Substitutions in an antibody Fv directed at an Azospirillaceae monooxygenase

A surface that mixes small nonpolar side chains with charged ones poses a chemical problem: a binder must cover the former closely while compensating the latter for any water it displaces. The site considered here, on an antibiotic biosynthesis monooxygenase from Azospirillaceae, is such a surface, with an alanine-rich helical face bordered by loops and by arginines on a strand.

Target sequence: MIAQLIRLEVAPELREQALALQQVNVEQTRLEPGCRRFDFAAAKDEPGVYYVWEVFDDQAALAAHYAGAYFQAWRTWMLAQPEGKVVRTRFPIDPLWL

Starting Fv: VH: QVQLQESGPGLVKPSETLSLTCTVSGFSLSEYDVHWVRQAPGKGLEWLGVIIDGEVSLYNTPFTSRLTISVDTSKNQFSLKLSSVTAADTAVYYCARPLHYGRDHWGQGTLVTVSS VL: EIVLTQSPDFQSVTPKEKVTITCRASQSVGYLVHWYQQKPDQSPKLLIKHASERASGIPSRFSGSGSGTDFTLTINSLEAEDAATYYCQQIFILPRTFGQGTKLEIK

The predicted pose of the binder on its target:
Amino acid sequence: MIAQLIRLEVAPELREQALALQQVNVEQTRLEPGCRRFDFAAAKDEPGVYYVWEVFDDQAALAAHYAGAYFQAWRTWMLAQPEGKVVRTRFPIDPLWL
Amino acid sequence: QVQLQESGPGLVKPSETLSLTCTVSGFSLSEYDVHWVRQAPGKGLEWLGVIIDGEVSLYNTPFTSRLTISVDTSKNQFSLKLSSVTAADTAVYYCARPLHYGRDHWGQGTLVTVSS
Amino acid sequence: EIVLTQSPDFQSVTPKEKVTITCRASQSVGYLVHWYQQKPDQSPKLLIKHASERASGIPSRFSGSGSGTDFTLTINSLEAEDAATYYCQQIFILPRTFGQGTKLEIK
Repeated sequence: MIAQLIRLEVAPELREQALALQQVNVEQTRLEPGCRRFDFAAAKDEPGVYYVWEVFDDQAALAAHYAGAYFQAWRTWMLAQPEGKVVRTRFPIDPLWL
Repeated sequence: QVQLQESGPGLVKPSETLSLTCTVSGFSLSEYDVHWVRQAPGKGLEWLGVIIDGEVSLYNTPFTSRLTISVDTSKNQFSLKLSSVTAADTAVYYCARPLHYGRDHWGQGTLVTVSS
Repeated sequence: EIVLTQSPDFQSVTPKEKVTITCRASQSVGYLVHWYQQKPDQSPKLLIKHASERASGIPSRFSGSGSGTDFTLTINSLEAEDAATYYCQQIFILPRTFGQGTKLEIK
């Protein structure tokens, strides 16, 4: 299994757009055959901070997720923003107990 | 300042492995996607593949069995290896960082000729 | 795979004329098309992003339009320096794909 924790920090003016893209991303990713978990949550008492818990069958499943239109729509949108406005930190992790 | 520079041998024999390096500066390896694109002489642009998060490689369908794209974080380098080359693999090879913070960055390109 | 088909393949044009290049996708890509300009012996240069937004430093004579499957690059008053090959690219999914190119030459 491949797992990663994602921390997103989104500037106030971009939060509505980010959440709209991520809602589609979450809904569609959970339908992927190789997706085991894709959970999106807002950090408590930290506006604009979000966490995503992601688990996929293997590297090929993660690659299939990255190749898809809903992830690409999110990725190209976030990378087009001014530096520091959308900050994505990726923590690759080993799932010990699921 | 963001810079990308391709390097590698200009001549490769048929059936051997073509190996190229893209040396990058001015950005963090964890924050971007690096793409490889080639162009045969007199022909159009052909997308080869990408590495995302410095770890996840995706390849164009015709290349899935021959192409490896990887990262050497200690050297700020992205690598391309194409095995079992033929004359059809003769091209200018580019590495690129597509639209990022409103800007698109391409290397100069390096010509690789596959010839006996 | 999404196939992009450009038209025309080649056009010989007179300075000051309006030039239109089309790109048709084999399936809908929304607005997720880029246009590139490439001069001989140079790397491709981004002209238009997301179908209609000029990239930084691109002259206002370049414009793009379209969505879904049909996209257009327009050069409203051609200048001699615009002689180049033009490519559309979809950024909707991976693998990325380019159109076959449109070569513009000056008469």

All structures and binding effects described here are computed, not measured. Numbering is sequential along each chain and follows no antibody scheme. Binder residues are marked HC (heavy chain) or LC (light chain), and unmarked residues belong to the target. Each design is built on, and compared with, the best so far, called the incumbent.

(1) HC I52V + HC V56K alters CDR-H2, where the isoleucine rests on Y66 and the valine on L62, A63 and Y66. Predicted binding deteriorates sharply. HC V52 still meets Y66, while HC K56 hydrogen-bonds to Q59 but leaves L62. A charge may suit this nonpolar patch poorly, although the shorter HC V52 could also contribute.

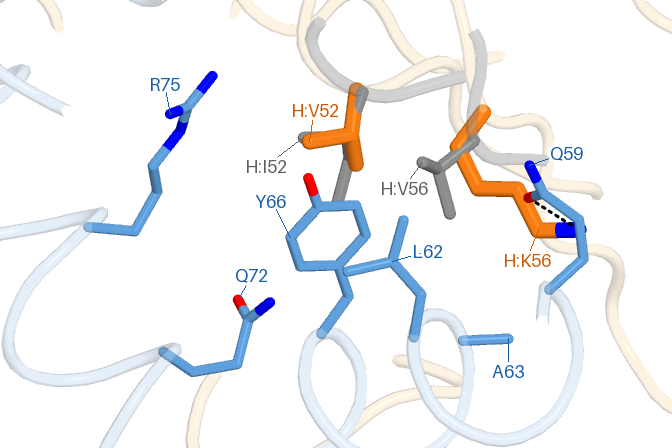
HC I52V + HC V56K near Q59, L62, A63 and Y66, with old side chains gray, new ones orange and target residues blue. Throughout, dashed lines are the polar contacts of just the one model drawn; only those that persist from model to model count as bonds in the text.

(2) HC D33F + HC V56A replaces the CDR-H1 aspartate that forms a salt bridge with R75, and the valine lying on L62, A63 and Y66. The pair greatly hurts modelled binding. No reliable pose emerges, so the loss of charge pairing and nonpolar cover is only a plausible cause.

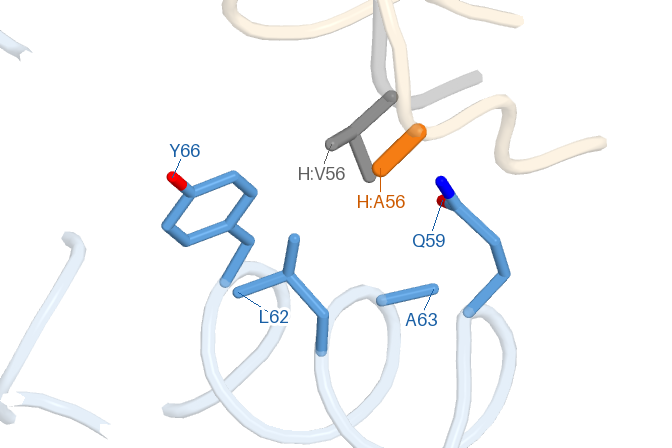
HC V56A beside Q59, L62, A63 and Y66.

(3) LC I93Y + LC R96Q changes CDR-L3, where the isoleucine touches A69 and the arginine hydrogen-bonds to Q72. The design is predicted to perform far worse than the incumbent. The tyrosine stays on A69, but the glutamine finds no lasting partner, and LC L94 loses its backbone hydrogen bond with A67. Glutamine may be too short to hold the loop against Q72.

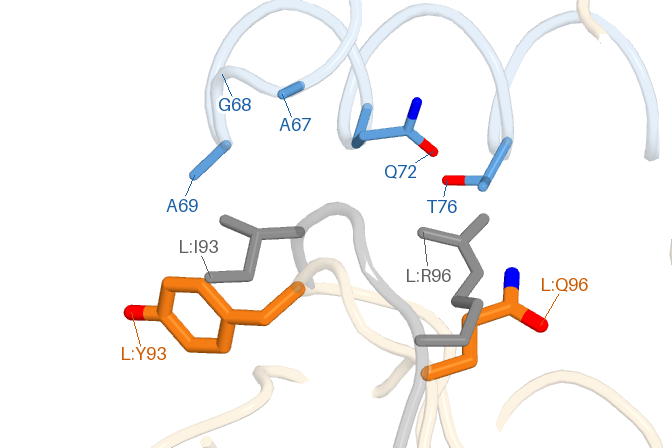
LC I93Y + LC R96Q with A67, A69 and Q72.

(4) HC D33G + HC L58D replaces a salt-bridge partner of R75 and a CDR-H2 leucine that covers A63 and A67. The Fv is expected to bind much worse. Its placement is too uncertain to assign contacts, but removing an acid from an arginine and setting one against alanines could both be costly.

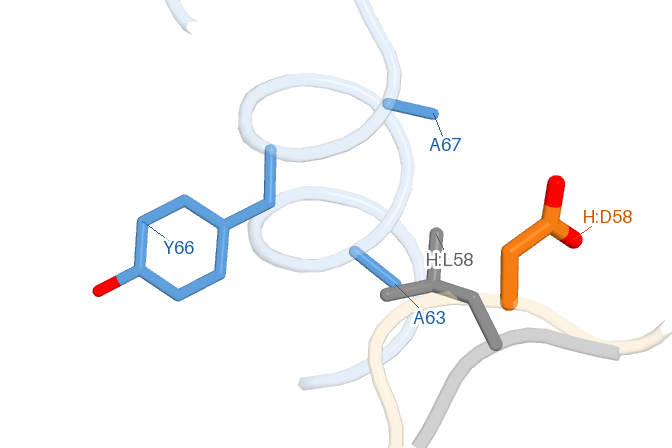
HC L58D, overlaid on the earlier design's pose, with A63, Y66 and A67.

(5) HC D33N + HC Y101E changes the aspartate paired with R75 and the CDR-H3 tyrosine lying along Q81, P82 and E83. Computationally, the design binds unfavorably compared with the incumbent. The asparagine only grazes R75 and L79, and the links from HC D53 to R75 and LC R96 to Q72 disappear. The glutamate meets P82 and hydrogen-bonds to the E83 backbone, while HC E31 comes close to E83, a like charge. Lost attraction and added repulsion may both matter.

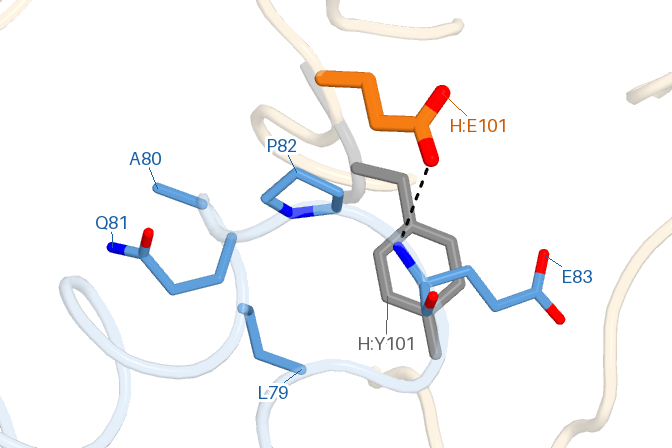
HC Y101E beside Q81, P82 and E83.

(6) HC S57T + LC L94D replaces a serine without a steady contact and a leucine that lies against A67 and Q72, bonding backbone to backbone with A67. The predicted result is a large loss in affinity. The threonine remains unengaged, and the aspartate hydrogen-bonds to Q72 but gives up A67. Leucine's nonpolar bulk probably helps seat the backbone there.

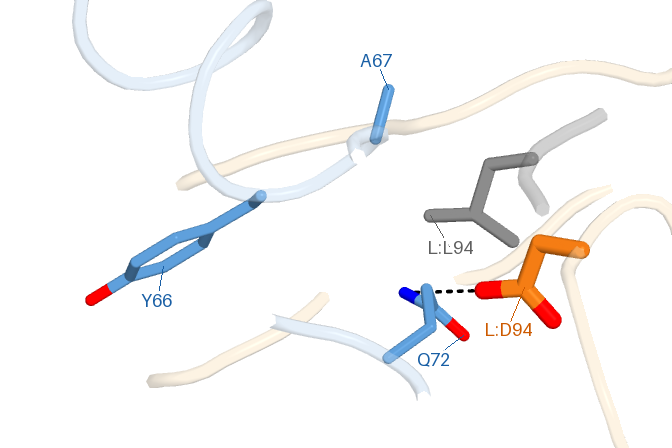
LC L94D with Y66, A67 and Q72.

(7) HC Y101H + LC F92Y exchanges two rings, the first resting on Q81 through E83 and the second on A69. Predicted binding holds roughly steady, and the incumbent is retained. The histidine touches E83 and forms a backbone hydrogen bond with L79, while the new tyrosine keeps A69. Both positions appear to tolerate another aromatic residue.

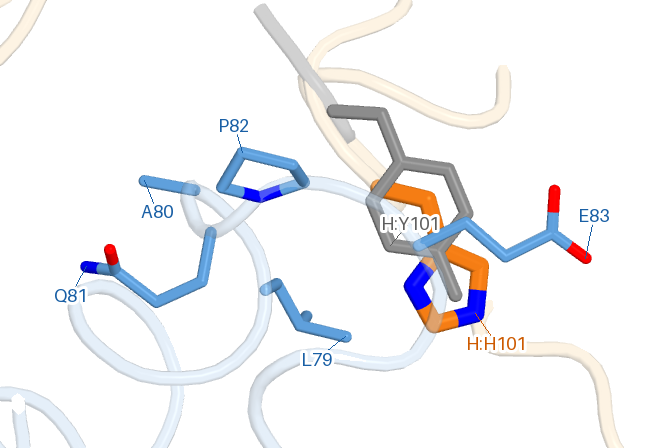
HC Y101H along L79 through E83.

(8) HC I52F + HC D53Q alters two neighbours that touch Y66. The aspartate also hydrogen-bonds to Y66 and forms salt bridges with R75, R88 and R90. The pair severely hurts computed binding. Phenylalanine keeps the Y66 contact, and glutamine hydrogen-bonds to Y66, R88 and R90. A neutral amide seems a poor substitute for a charge among arginines, though the larger ring may share responsibility.

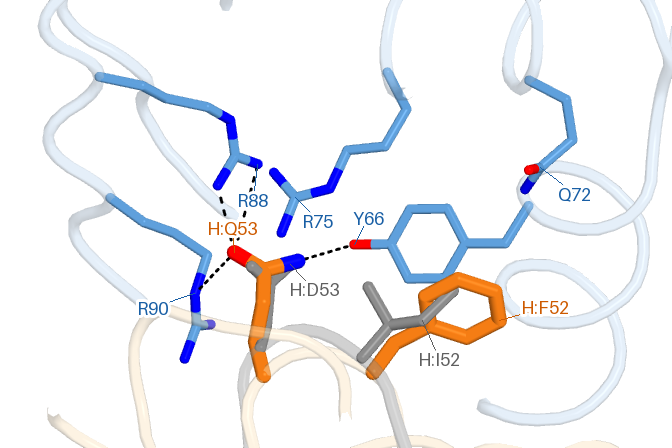
HC I52F + HC D53Q among Y66, R75, R88 and R90.

(9) HC D33S + HC Y101K again changes the acid facing R75 and the ring along Q81 through E83. The design performs far worse than the incumbent in the prediction. Serine hydrogen-bonds to R75, but HC D53 loses that arginine and LC R96 loses Q72. Lysine makes the same contacts as the histidine of design 7, which points tentatively to the missing aspartate as the main cost.

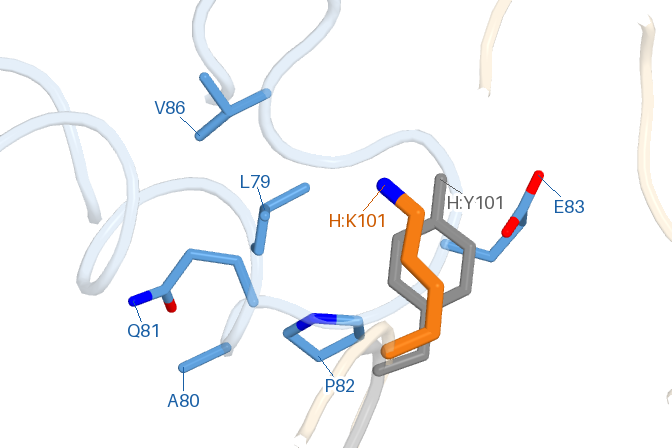
HC Y101K with L79 through E83 and V86.

(10) LC F92Y + LC I93T replaces adjacent residues that both touch A69. The Fv is expected to bind about as before, so neither substitution is kept. Both new side chains still reach A69, suggesting that this contact accommodates added hydroxyl groups.

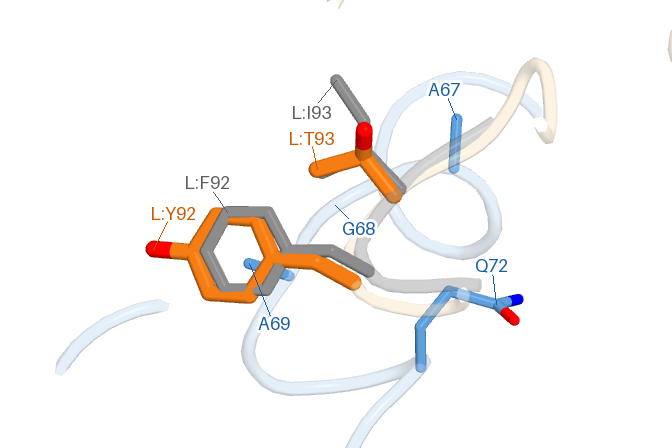
LC F92Y + LC I93T near A67, G68, A69 and Q72.

(11) HC D53L + HC H100D replaces the aspartate engaging Y66, R75, R88 and R90, and a CDR-H3 histidine that brushes L79. Computed binding compares very unfavorably with the incumbent's. Leucine merely rests against R75, and the new aspartate scarcely reaches L79. HC E55 gains contacts with Y66 and R90, apparently too little to offset the lost salt bridges.

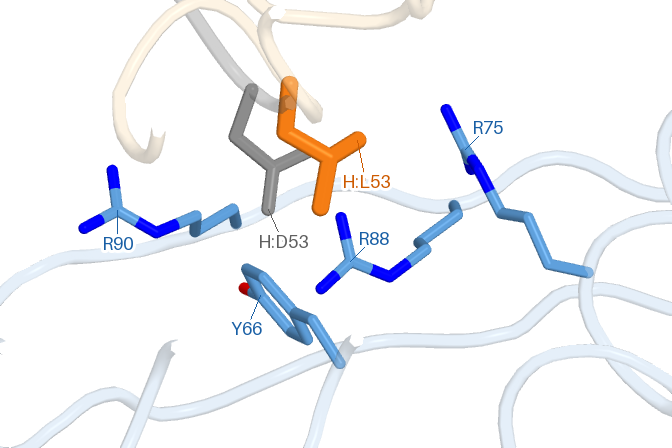
HC D53L among Y66, R75, R88 and R90.

(12) HC V56W + HC H100L changes the valine on L62, A63 and Y66 and the histidine at the edge of L79. Predicted affinity is essentially unchanged, and the incumbent stands. Tryptophan spans I2, Q59, L62 and Y66, while leucine remains marginal. The wider coverage may be cancelled by losses nearby, as HC D53 leaves Y66 and HC L58 leaves A67.

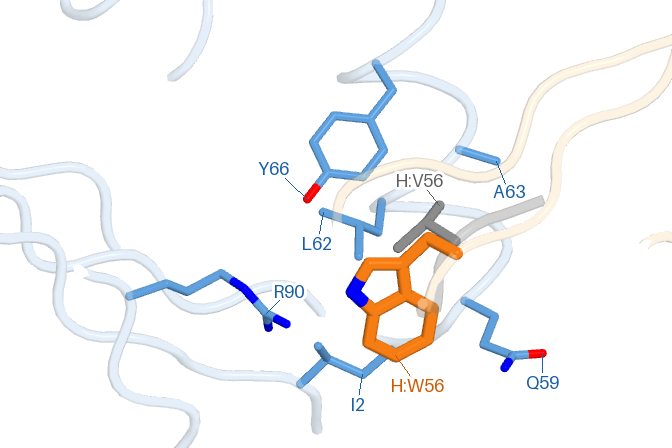
HC V56W with I2, Q59, L62, A63 and Y66.

(13) LC I91V + LC I93L alters CDR-L3 isoleucines that touch T76 and A69, respectively. Predicted binding improves, and this design becomes the incumbent. Valine keeps T76, and leucine covers G68 as well as A69. Farther away, HC L99 meets L79, LC K49 meets A80 and HC G102 forms a backbone hydrogen bond with A80, although HC D53 no longer lies against Y66, nor HC L58 against A67. These small changes in shape may together let the Fv settle better on the end of the helix.

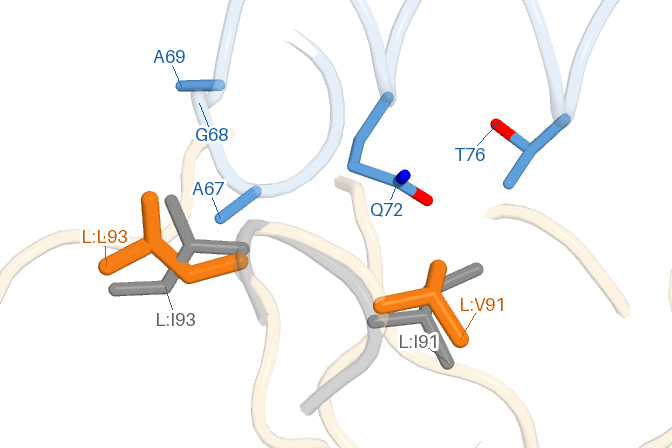
LC I91V + LC I93L with G68, A69 and T76.

(14) HC L58V + LC F92Y changes the leucine now resting on A63 alone and the phenylalanine on A69. The pair helps modelled binding and is carried forward. Both new residues keep those partners. HC H100 now lies against L79, while other contacts lapse, including the bond from HC G102 to A80. The contacts do not clearly explain the gain, and neither substitution is tested alone.

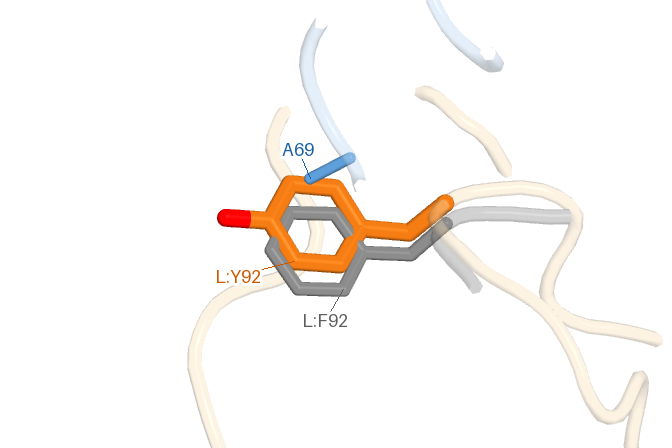
LC F92Y beside A69.

(15) HC I52Y + HC Y101N replaces the isoleucine on Y66 and the tyrosine that, in the incumbent, touches E83 and shares a backbone hydrogen bond with L79. The design is predicted to perform worse. HC Y52 reaches Y66, F71 and R75 and hydrogen-bonds to Q72. The asparagine keeps E83, but both it and HC G102 lack the backbone bonds to L79, and HC H100 loses that residue too. Loosening CDR-H3 may outweigh the added CDR-H2 contacts.

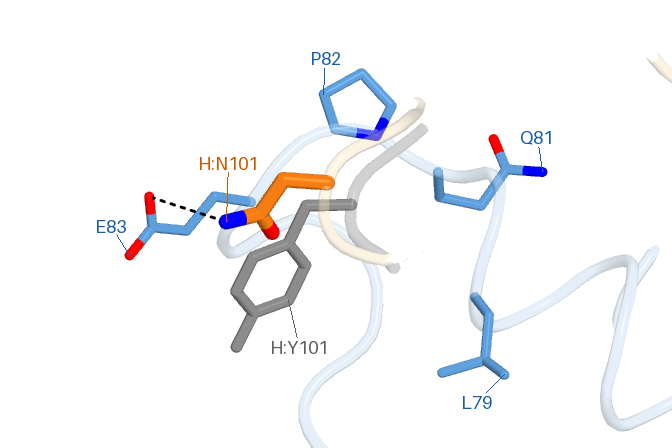
HC Y101N with L79, Q81, P82 and E83.

The best design overall is design 14, which carries HC L58V + LC I91V + LC F92Y + LC I93L. It is predicted to bind better than the starting Fv, and its interface is modelled with confidence.

Final Fv: VH: QVQLQESGPGLVKPSETLSLTCTVSGFSLSEYDVHWVRQAPGKGLEWLGVIIDGEVSVYNTPFTSRLTISVDTSKNQFSLKLSSVTAADTAVYYCARPLHYGRDHWGQGTLVTVSS VL: EIVLTQSPDFQSVTPKEKVTITCRASQSVGYLVHWYQQKPDQSPKLLIKHASERASGIPSRFSGSGSGTDFTLTINSLEAEDAATYYCQQVYLLPRTFGQGTKLEIK

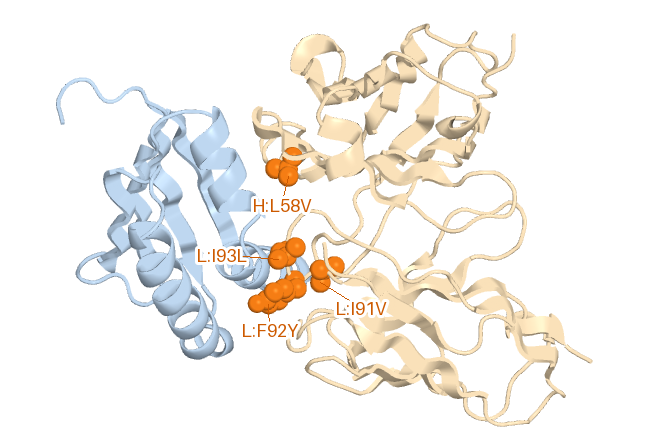
The final complex, with the target pale blue, the binder pale orange and side chains that differ from the start as orange spheres.

Because every substitution is tested with a partner, preferences at single positions remain inferences. The predictions most consistently favor aspartates at HC 33 and HC 53, the first facing R75 and the second R75, R88 and R90, with HC E55 also pairing with R90. They favor nonpolar residues at HC 52, HC 56 and HC 58 over L62, A63 and Y66, and a ring at HC 101, in a CDR-H3 whose backbone can bond to L79. In CDR-L3, they favor keeping LC L94 on A67 and LC R96 on Q72, with valine at LC 91 against T76, an aromatic residue at LC 92 against A69, and leucine at LC 93.

The changes to avoid, on the same predictions, are neutralizing either aspartate, placing charges at HC 56, HC 58 or LC 94, and shortening LC R96. The computed gains come from conservative reshaping of nonpolar and aromatic side chains around an intact set of salt bridges.